Substitutions in a nanobody designed against a phage tail assembly chaperone

The target was a phage tail assembly chaperone from Enterobacterales, possibly a single domain of the full protein. The site was mainly helical, with hydrophobic and small polar side chains bordered by charged ones, and extended onto a strand and nearby loops.

Target sequence: MAKFTLNPNPIFKADVKIRVAGKSEPEVVTFTFKHLPMSKLDELKNEPVNKFFTQIIADWAIEEPYNEDNLKLLFDNYPSAAVAITTTYYNELLGNREKN

Starting nanobody (VHH) sequence: QVQLQESGGGLVQAGGSLRLTCALSERPLSVLFLGWFRQPPGKEREFVASLFVRHDWAHYTDSVKGRFTISRDNAENTLYLQMNSLKTEDTAVYYCAAVRPGESTDDDYWSYWGQGTQVTVSS

Modelled complex:
């Protein structure tokens, strides 16, 4: 199962830390992400930003269902969420190396 | 290592405008996000605005929406915060910050910070 192959698992889970106003600790939300090739991510840089997020996110552990309207609401209500999601995604893709 | 240096702070009357500048030591495309934070007197540092660099997609905290604009100039390696209709509650030290791909911070994702520039809004 853990054998390395050229075809990665199509999805992976990661915890995203989202800062919430008035709380000393971030909220931890588990996202299910799509493992996209770097070439696809490069192509997405030329697309509208909502397509970037819908291409990298498969699901989330938030009580409300994952869909485009609710993703927009997440970003509207939690302005730090876009940074947290995007950075977590790239950190996972570039390896889980501890780096300062 | 990304080095960031803010400038453009100062004293301004309420209702006035001010533009903050953040000089970057690297091209803006070398980072995922650029952003502005502020620390009001006696309060913790708080988020103001962020820019998803490759998409030019901006987010703002509610208290500044419609008054502040984040932008960048790739040729000059600079990030801006245009602040209009300033209020006394906008008084703070303003910091620019950056998120670089592949770097992990267990705290906030924002790995690089400027030294800050004081903005004081008088009534």
């Amino acid at each position: 199962m853990a054998k390395f192959t050229l075809n990665p698992n199509p999805i992976f889970k990661a915890d995203v830390k989202i800062r919430v106003a008035g709380k000393s600790e971030p909220e931890v939300v588990t996202f299910t992400f799509k493992h996209l090739p770097m070439s696809k991510l490069d192509e997405l840089k030329n697309e509208p930003v909502n397509k970037f997020f819908t291409q990298i996110i498969a699901d989330w552990a938030i009580e409300e269902p994952y869909n485009e309207d609710n993703l927009k609401l997440l970003f509207d209500n939690y302005p730090s969420a876009a940074v947290a999601i995007t950075t977590t995604y790239y950190n996972e893709l570039l390896g889980n190396r501890e780096k300062n | 290592q990304v080095q960031l240096q803010e400038s453009g702070g100062g004293l301004v009357q309420a209702g006035g405008s001010l533009r903050l500048t953040c000089a970057l030591s690297e091209r803006p495309l070398s980072v995922l996000f650029l952003g502005w934070f502020r620390q009001p007197p006696g309060k913790e540092r708080e988020f103001v605005a962020s820019l998803f660099v490759r998409h030019d997609w901006a987010h703002y905290t509610d208290s500044v929406k419609g008054r502040f604009t984040i932008s960048r100039d790739n040729a000059e390696n600079t990030l801006y915060l245009q602040m209009n209709s300033l209020k006394t509650e906008d008084t703070a030290v303003y910091y620019c910050a950056a998120v670089r791909p592949g770097e992990s911070t267990d705290d906030d994702y924002w790995s690089y910070w400027g030294q800050g520039t004081q903005v004081t809004v008088s009534s």

Residues were numbered sequentially along each chain, not by an antibody scheme. All structures and outcomes described here were predicted by computation, and none was measured. Each mutant was made from the current lead, initially the starting design, and compared with it. All substitutions were in the binder.

1. L32I+F33L ranked far worse. In CDR1, L32 had packed against target Y90, and F33 against target A82, V83 and T86. The mutant had no reliable binding pose, so its contacts could not be assessed. Both new residues were still hydrophobic, suggesting that shape mattered: isoleucine branches closer to the backbone than leucine, and leucine lacks the flat ring of phenylalanine.

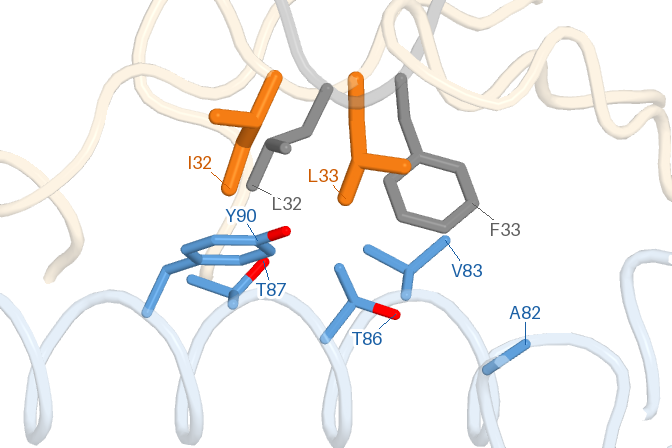
L32I+F33L beside target A82, V83, T86, T87 and Y90, with old side chains in gray, new ones in orange and target residues in blue. The close-ups each come from a single predicted structure, whose polar contacts are dashed; the description keeps to bonds found in a majority of the models.

2. V99D+Y109D gave a large predicted loss. In CDR3, V99 had rested on target T87. Y109 had packed against target K17, A84 and T87 and hydrogen-bonded to T88 and the K17 backbone. No dependable pose remained. Aspartate is short and costly to bury, so it probably could not replace this packing or span the tyrosine's hydrogen bonds.

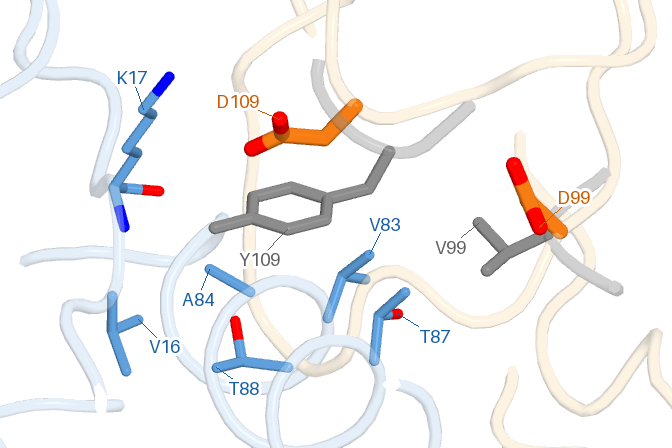
V99D+Y109D, overlaid on the earlier design's pose, near target K17, A84, T87 and T88.

3. F33L+S104V was expected to hurt severely. The mutant could not be placed on the target with confidence. S104, in CDR3, had only grazed target N91, whereas F33 had covered target A82, V83 and T86. The recurrence of F33L made loss of the ring a likely cause, although valine may also have constrained the loop.

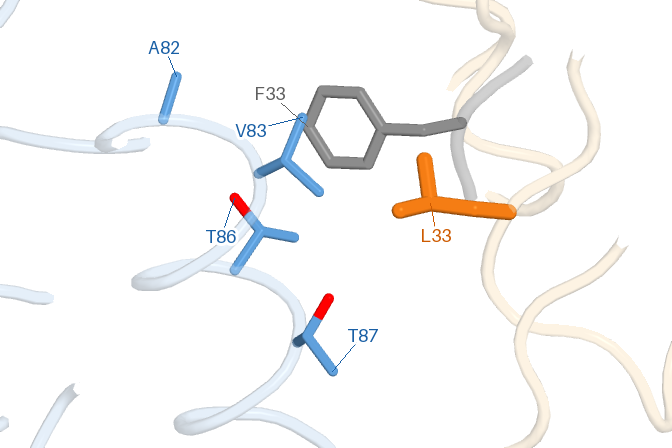
F33L beside target A82, V83, T86 and T87.

4. V99Y+D108N ranked far below the current lead and yielded no credible pose. V99 had packed on target T87, and D108, also in CDR3, had lightly touched target R19. Tyrosine may have been too bulky for the valine's space, while asparagine removed a negative charge near the arginine. The two effects could not be separated.

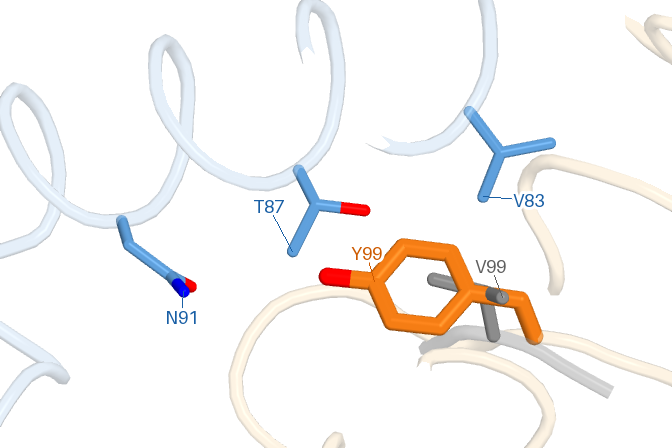
V99Y near target V83, T87 and N91.

5. For F33P+Y109E, the predicted loss was large. The substitutions removed one ring from target A82, V83 and T86 and another from target K17, A84 and T87, and the pose became uncertain. Proline restricts the backbone and covers little surface. Glutamate could in principle pair with target K17, but was probably a poor substitute for tyrosine's packing.

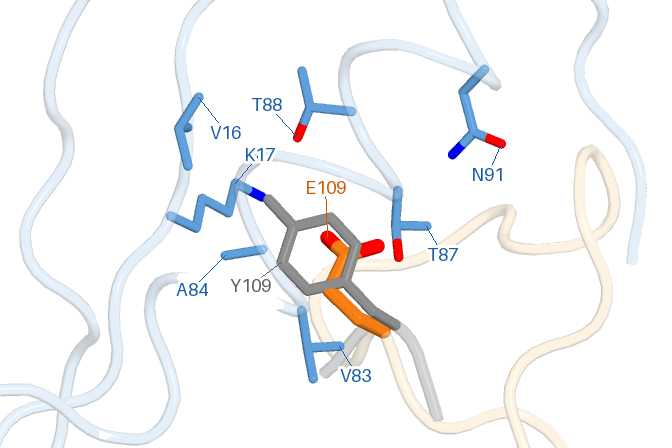
Y109E, overlaid on the earlier design's pose, near target K17, A84, T87 and T88.

6. S104R+Y109V ranked worse. The drop was smaller than for the preceding mutants, but the pose was again unreliable. Valine lacks the reach and the hydroxyl of Y109, which had hydrogen-bonded to target K17 and T88. Arginine added bulk and charge where S104 had only brushed target N91. The contacts did not explain the milder penalty.

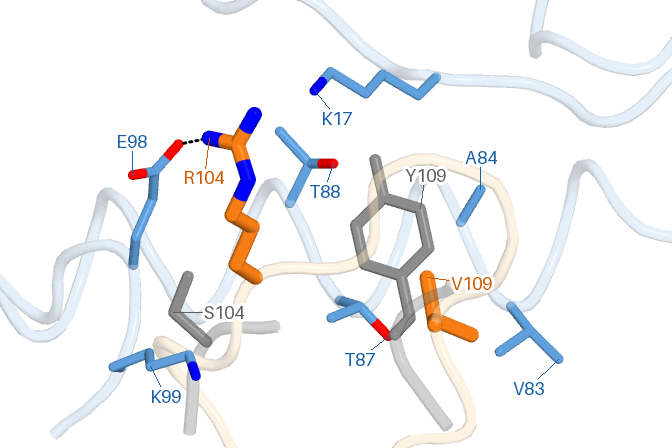
S104R+Y109V near target K17, A84, T87, T88, E98 and K99.

7. F33H+G102T was expected to hurt greatly, and no convincing complex was modelled. Histidine kept a ring at position 33, but a smaller, more polar one, which may have suited target A82, V83 and T86 poorly. G102 had made only marginal contact with target N91, although threonine could have restricted a bend in CDR3.

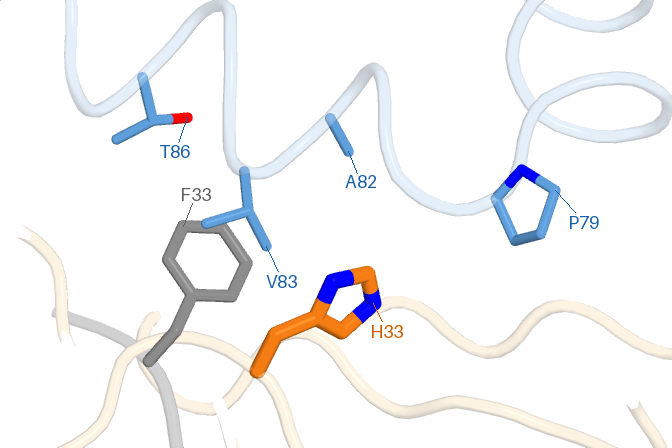
F33H beside target P79, A82, V83 and T86.

8. W57Y+G102S brought a large predicted loss. W57, in CDR2, had packed against a hydrophobic patch formed by target V49, F53, F75 and A82. The mutant had no trustworthy pose, perhaps because tyrosine filled that patch less fully than tryptophan's fused rings. Replacing G102, near target N91, may also have contributed.

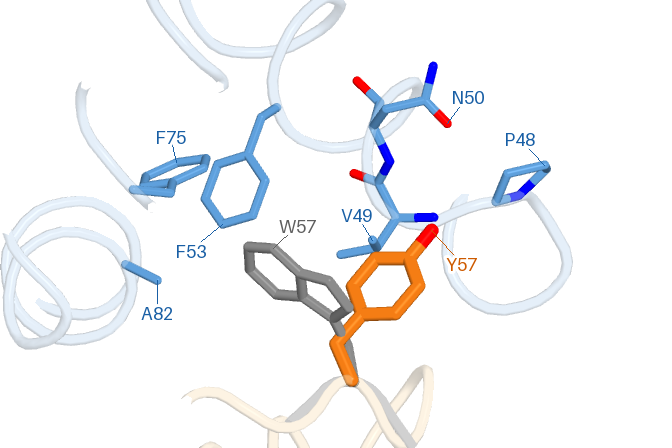
W57Y, overlaid on the earlier design's pose, near target V49, F53, F75 and A82.

9. H55F+S104G ranked better and became the current lead. In CDR2, H55 had packed against target K45, V49 and F52. F55 kept these contacts and also reached target L44, while G104 grazed target N91 much as serine had. A nonpolar ring plausibly matched this surface better, including the hydrocarbon stem of the lysine. The changed contacts pointed to H55F, though it was not tested alone.

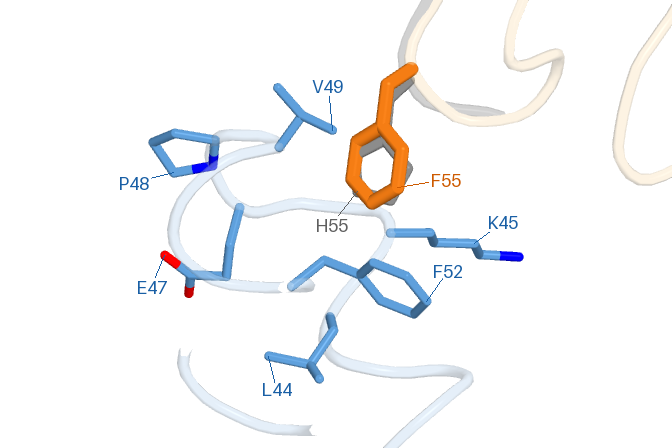
H55F beside target L44, K45, V49 and F52.

10. R54M+W57R ranked far worse, without a well-defined pose. In the current lead, R54 of CDR2 had packed on target K45 and hydrogen-bonded to target Y90 and the L41 backbone. Methionine could not donate those bonds. W57R put a charge where tryptophan had met target V49, F53, F75 and A82, which was probably unfavorable on so nonpolar a surface.

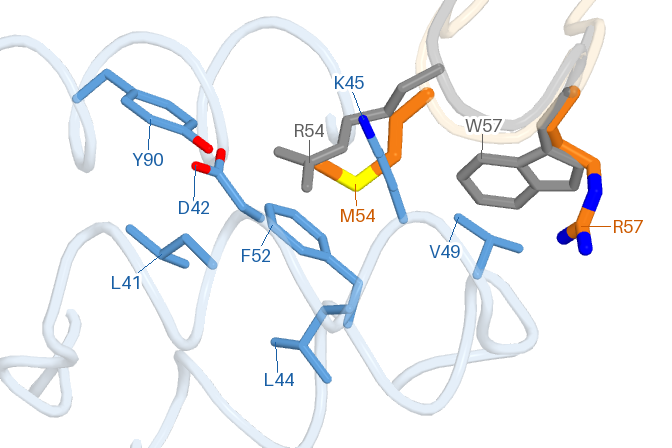
R54M+W57R, overlaid on the earlier design's pose, near target L41, K45, V49, F52 and Y90.

11. R54S+S111A gave a predicted gain, and both substitutions were carried forward. S54 still touched target K45 but lacked the arginine's hydrogen bonds to target L41 and Y90. Position 111, in CDR3, made no stable contact before or after. Binder Y109 gained packing on target V83 and lost it on K17. Removing a positive charge beside target K45 may have helped. The arginine's bonds appeared dispensable, making W57R the likelier problem in mutant 10.

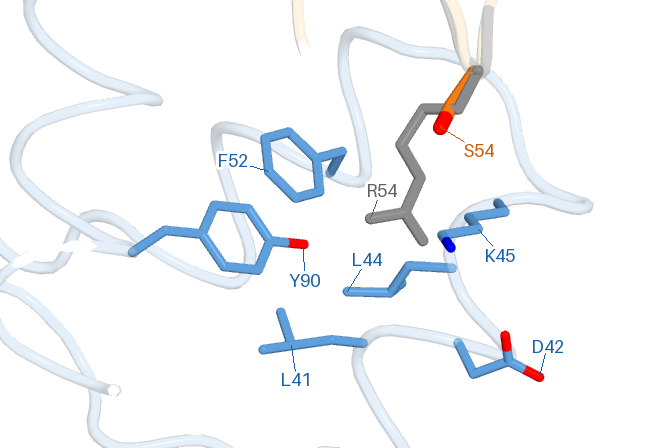
R54S near target L41, K45, F52 and Y90.

12. P101G+E103D was expected to hurt. In CDR3, P101 had lightly touched target Y90, N91, L94 and N96, whereas G101 grazed only N91. D103 also brushed target N91, where E103 had made no lasting contact. Binder D107 lost a backbone hydrogen bond to target R19. Exchanging rigid proline for flexible glycine may have loosened the loop.

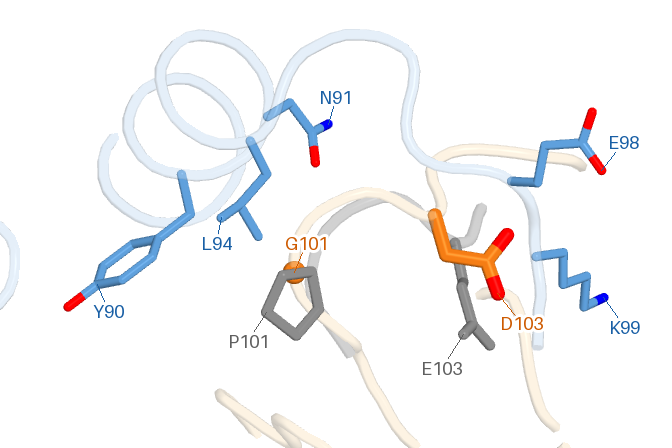
P101G+E103D near target Y90, N91, L94, E98 and K99.

13. F33I+T105Y fell far below the current lead in rank, and its pose was unreliable. Isoleucine, though hydrophobic, may not have reproduced the flat contact of F33 with target A82, V83 and T86. T105, in CDR3, had barely reached target E98, and the much larger tyrosine could have disturbed the loop.

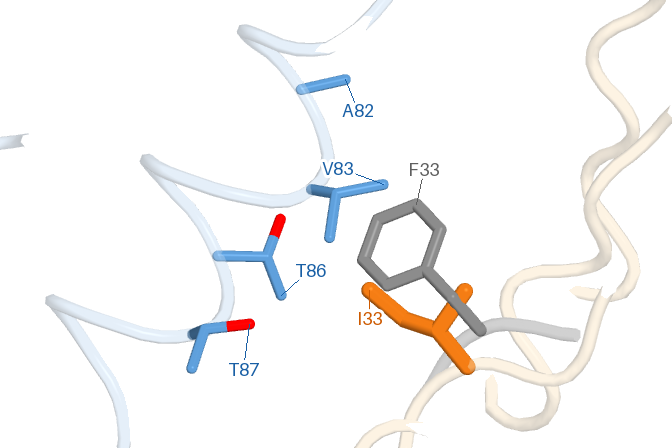
F33I beside target A82, V83, T86 and T87.

14. F55L+V99L produced a large predicted loss. F55 had lain against target L44, K45, P48, V49 and F52, and V99 against target T87. The mutant could not be positioned reliably. Since both histidine and phenylalanine had supported a pose, position 55 may have needed a ring. Alternatively, leucine may have fitted poorly at position 99.

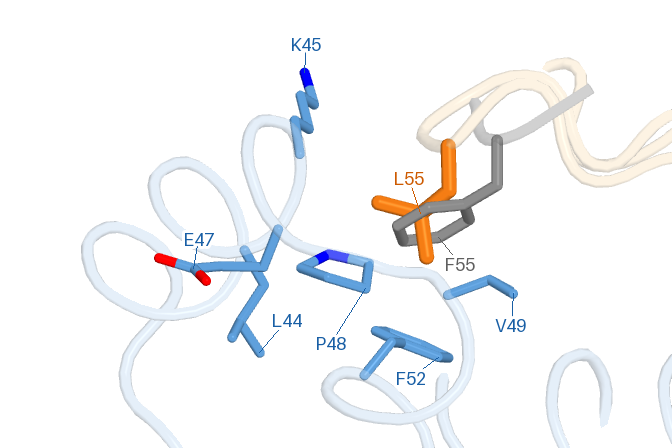
F55L beside target L44, K45, P48, V49 and F52.

15. D106K+Y109M ranked far worse and left no dependable pose. D106, in CDR3, had touched target K17 while lying near the like-charged target E98, so lysine may have traded one repulsion for another. Methionine had neither the ring that packed on target V83, A84 and T87 nor the hydroxyl available for hydrogen bonding near target K17 and T88.

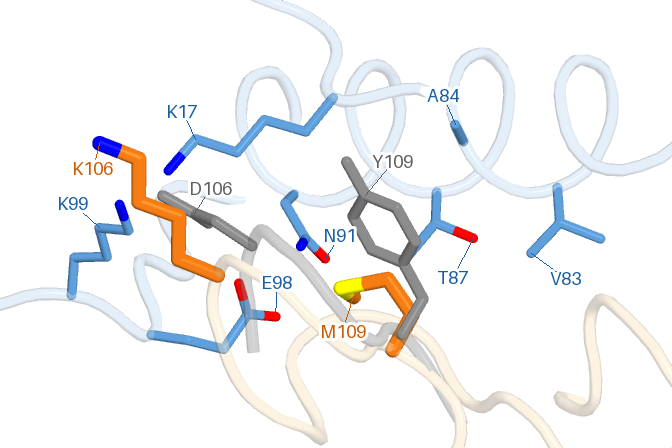
D106K+Y109M, overlaid on the earlier design's pose, near target K17, V83, A84, T87 and E98.

16. V31F+F52L was expected to help and became the current lead. Position 31, in CDR1, made no stable target contact with either residue. In CDR2, binder F52 had packed on target V49, F52, F53 and T86, whereas L52 touched only F53. Binder L32 gained packing on target T86 and T87, and binder E103 gained a backbone hydrogen bond to target N91. Binder V99 lost its contact with target T87, G102 its backbone bond to target N91, and D106 its contact with target K17. The smaller leucine may have let the loops settle differently, but the contacts did not clearly explain the gain.

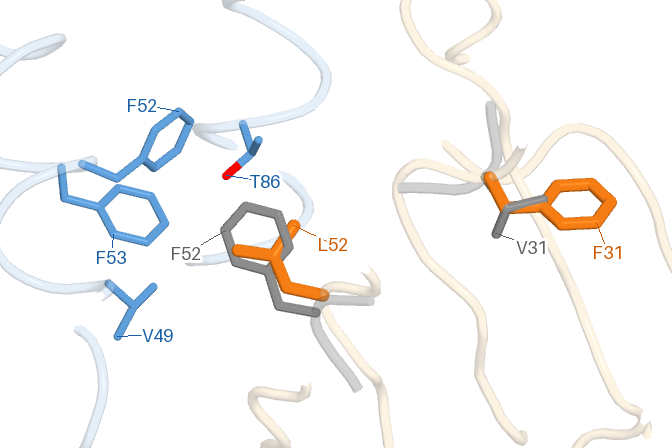
V31F+F52L near target V49, F52, F53 and T86.

Mutant 16 was the best design overall. It carried V31F+F52L+R54S+H55F+S104G+S111A, ranked far better than the starting design and had a confidently predicted interface.

Final sequence: QVQLQESGGGLVQAGGSLRLTCALSERPLSFLFLGWFRQPPGKEREFVASLLVSFDWAHYTDSVKGRFTISRDNAENTLYLQMNSLKTEDTAVYYCAAVRPGEGTDDDYWAYWGQGTQVTVSS

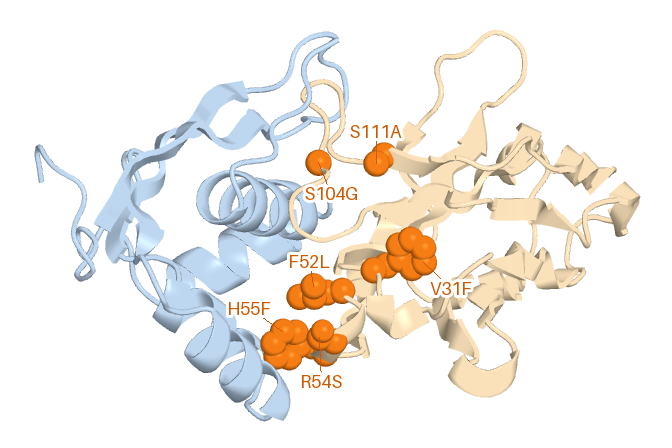
The whole final complex, with the target in pale blue, the binder in pale orange and side chains that differ from the start as orange spheres.

Overall, the predictions favored a binder with rings on the target's helical face: F33 on target A82, V83 and T86; F55 on target L44, K45, V49 and F52; and W57 on target V49, F53, F75 and A82. They also favored Y109, which combined packing with hydrogen bonds to target T88 and the K17 backbone. In the final model, binder L32 and P101 packed on target Y90, F47 and H59 on target P79, and W110 on target V83. Salt bridges joined binder K65 to target D76 and binder D108 to target R19.

Smaller residues were accepted at binder positions 52 (leucine), 54 (serine) and 104 (glycine). The predictions argued against replacing F33, W57 or Y109, removing the ring at position 55, or putting charges on the hydrophobic patches, and every mutant altering V99, P101 or G102 also ranked lower. Because substitutions were always tested in pairs, these preferences at individual positions remained inferences.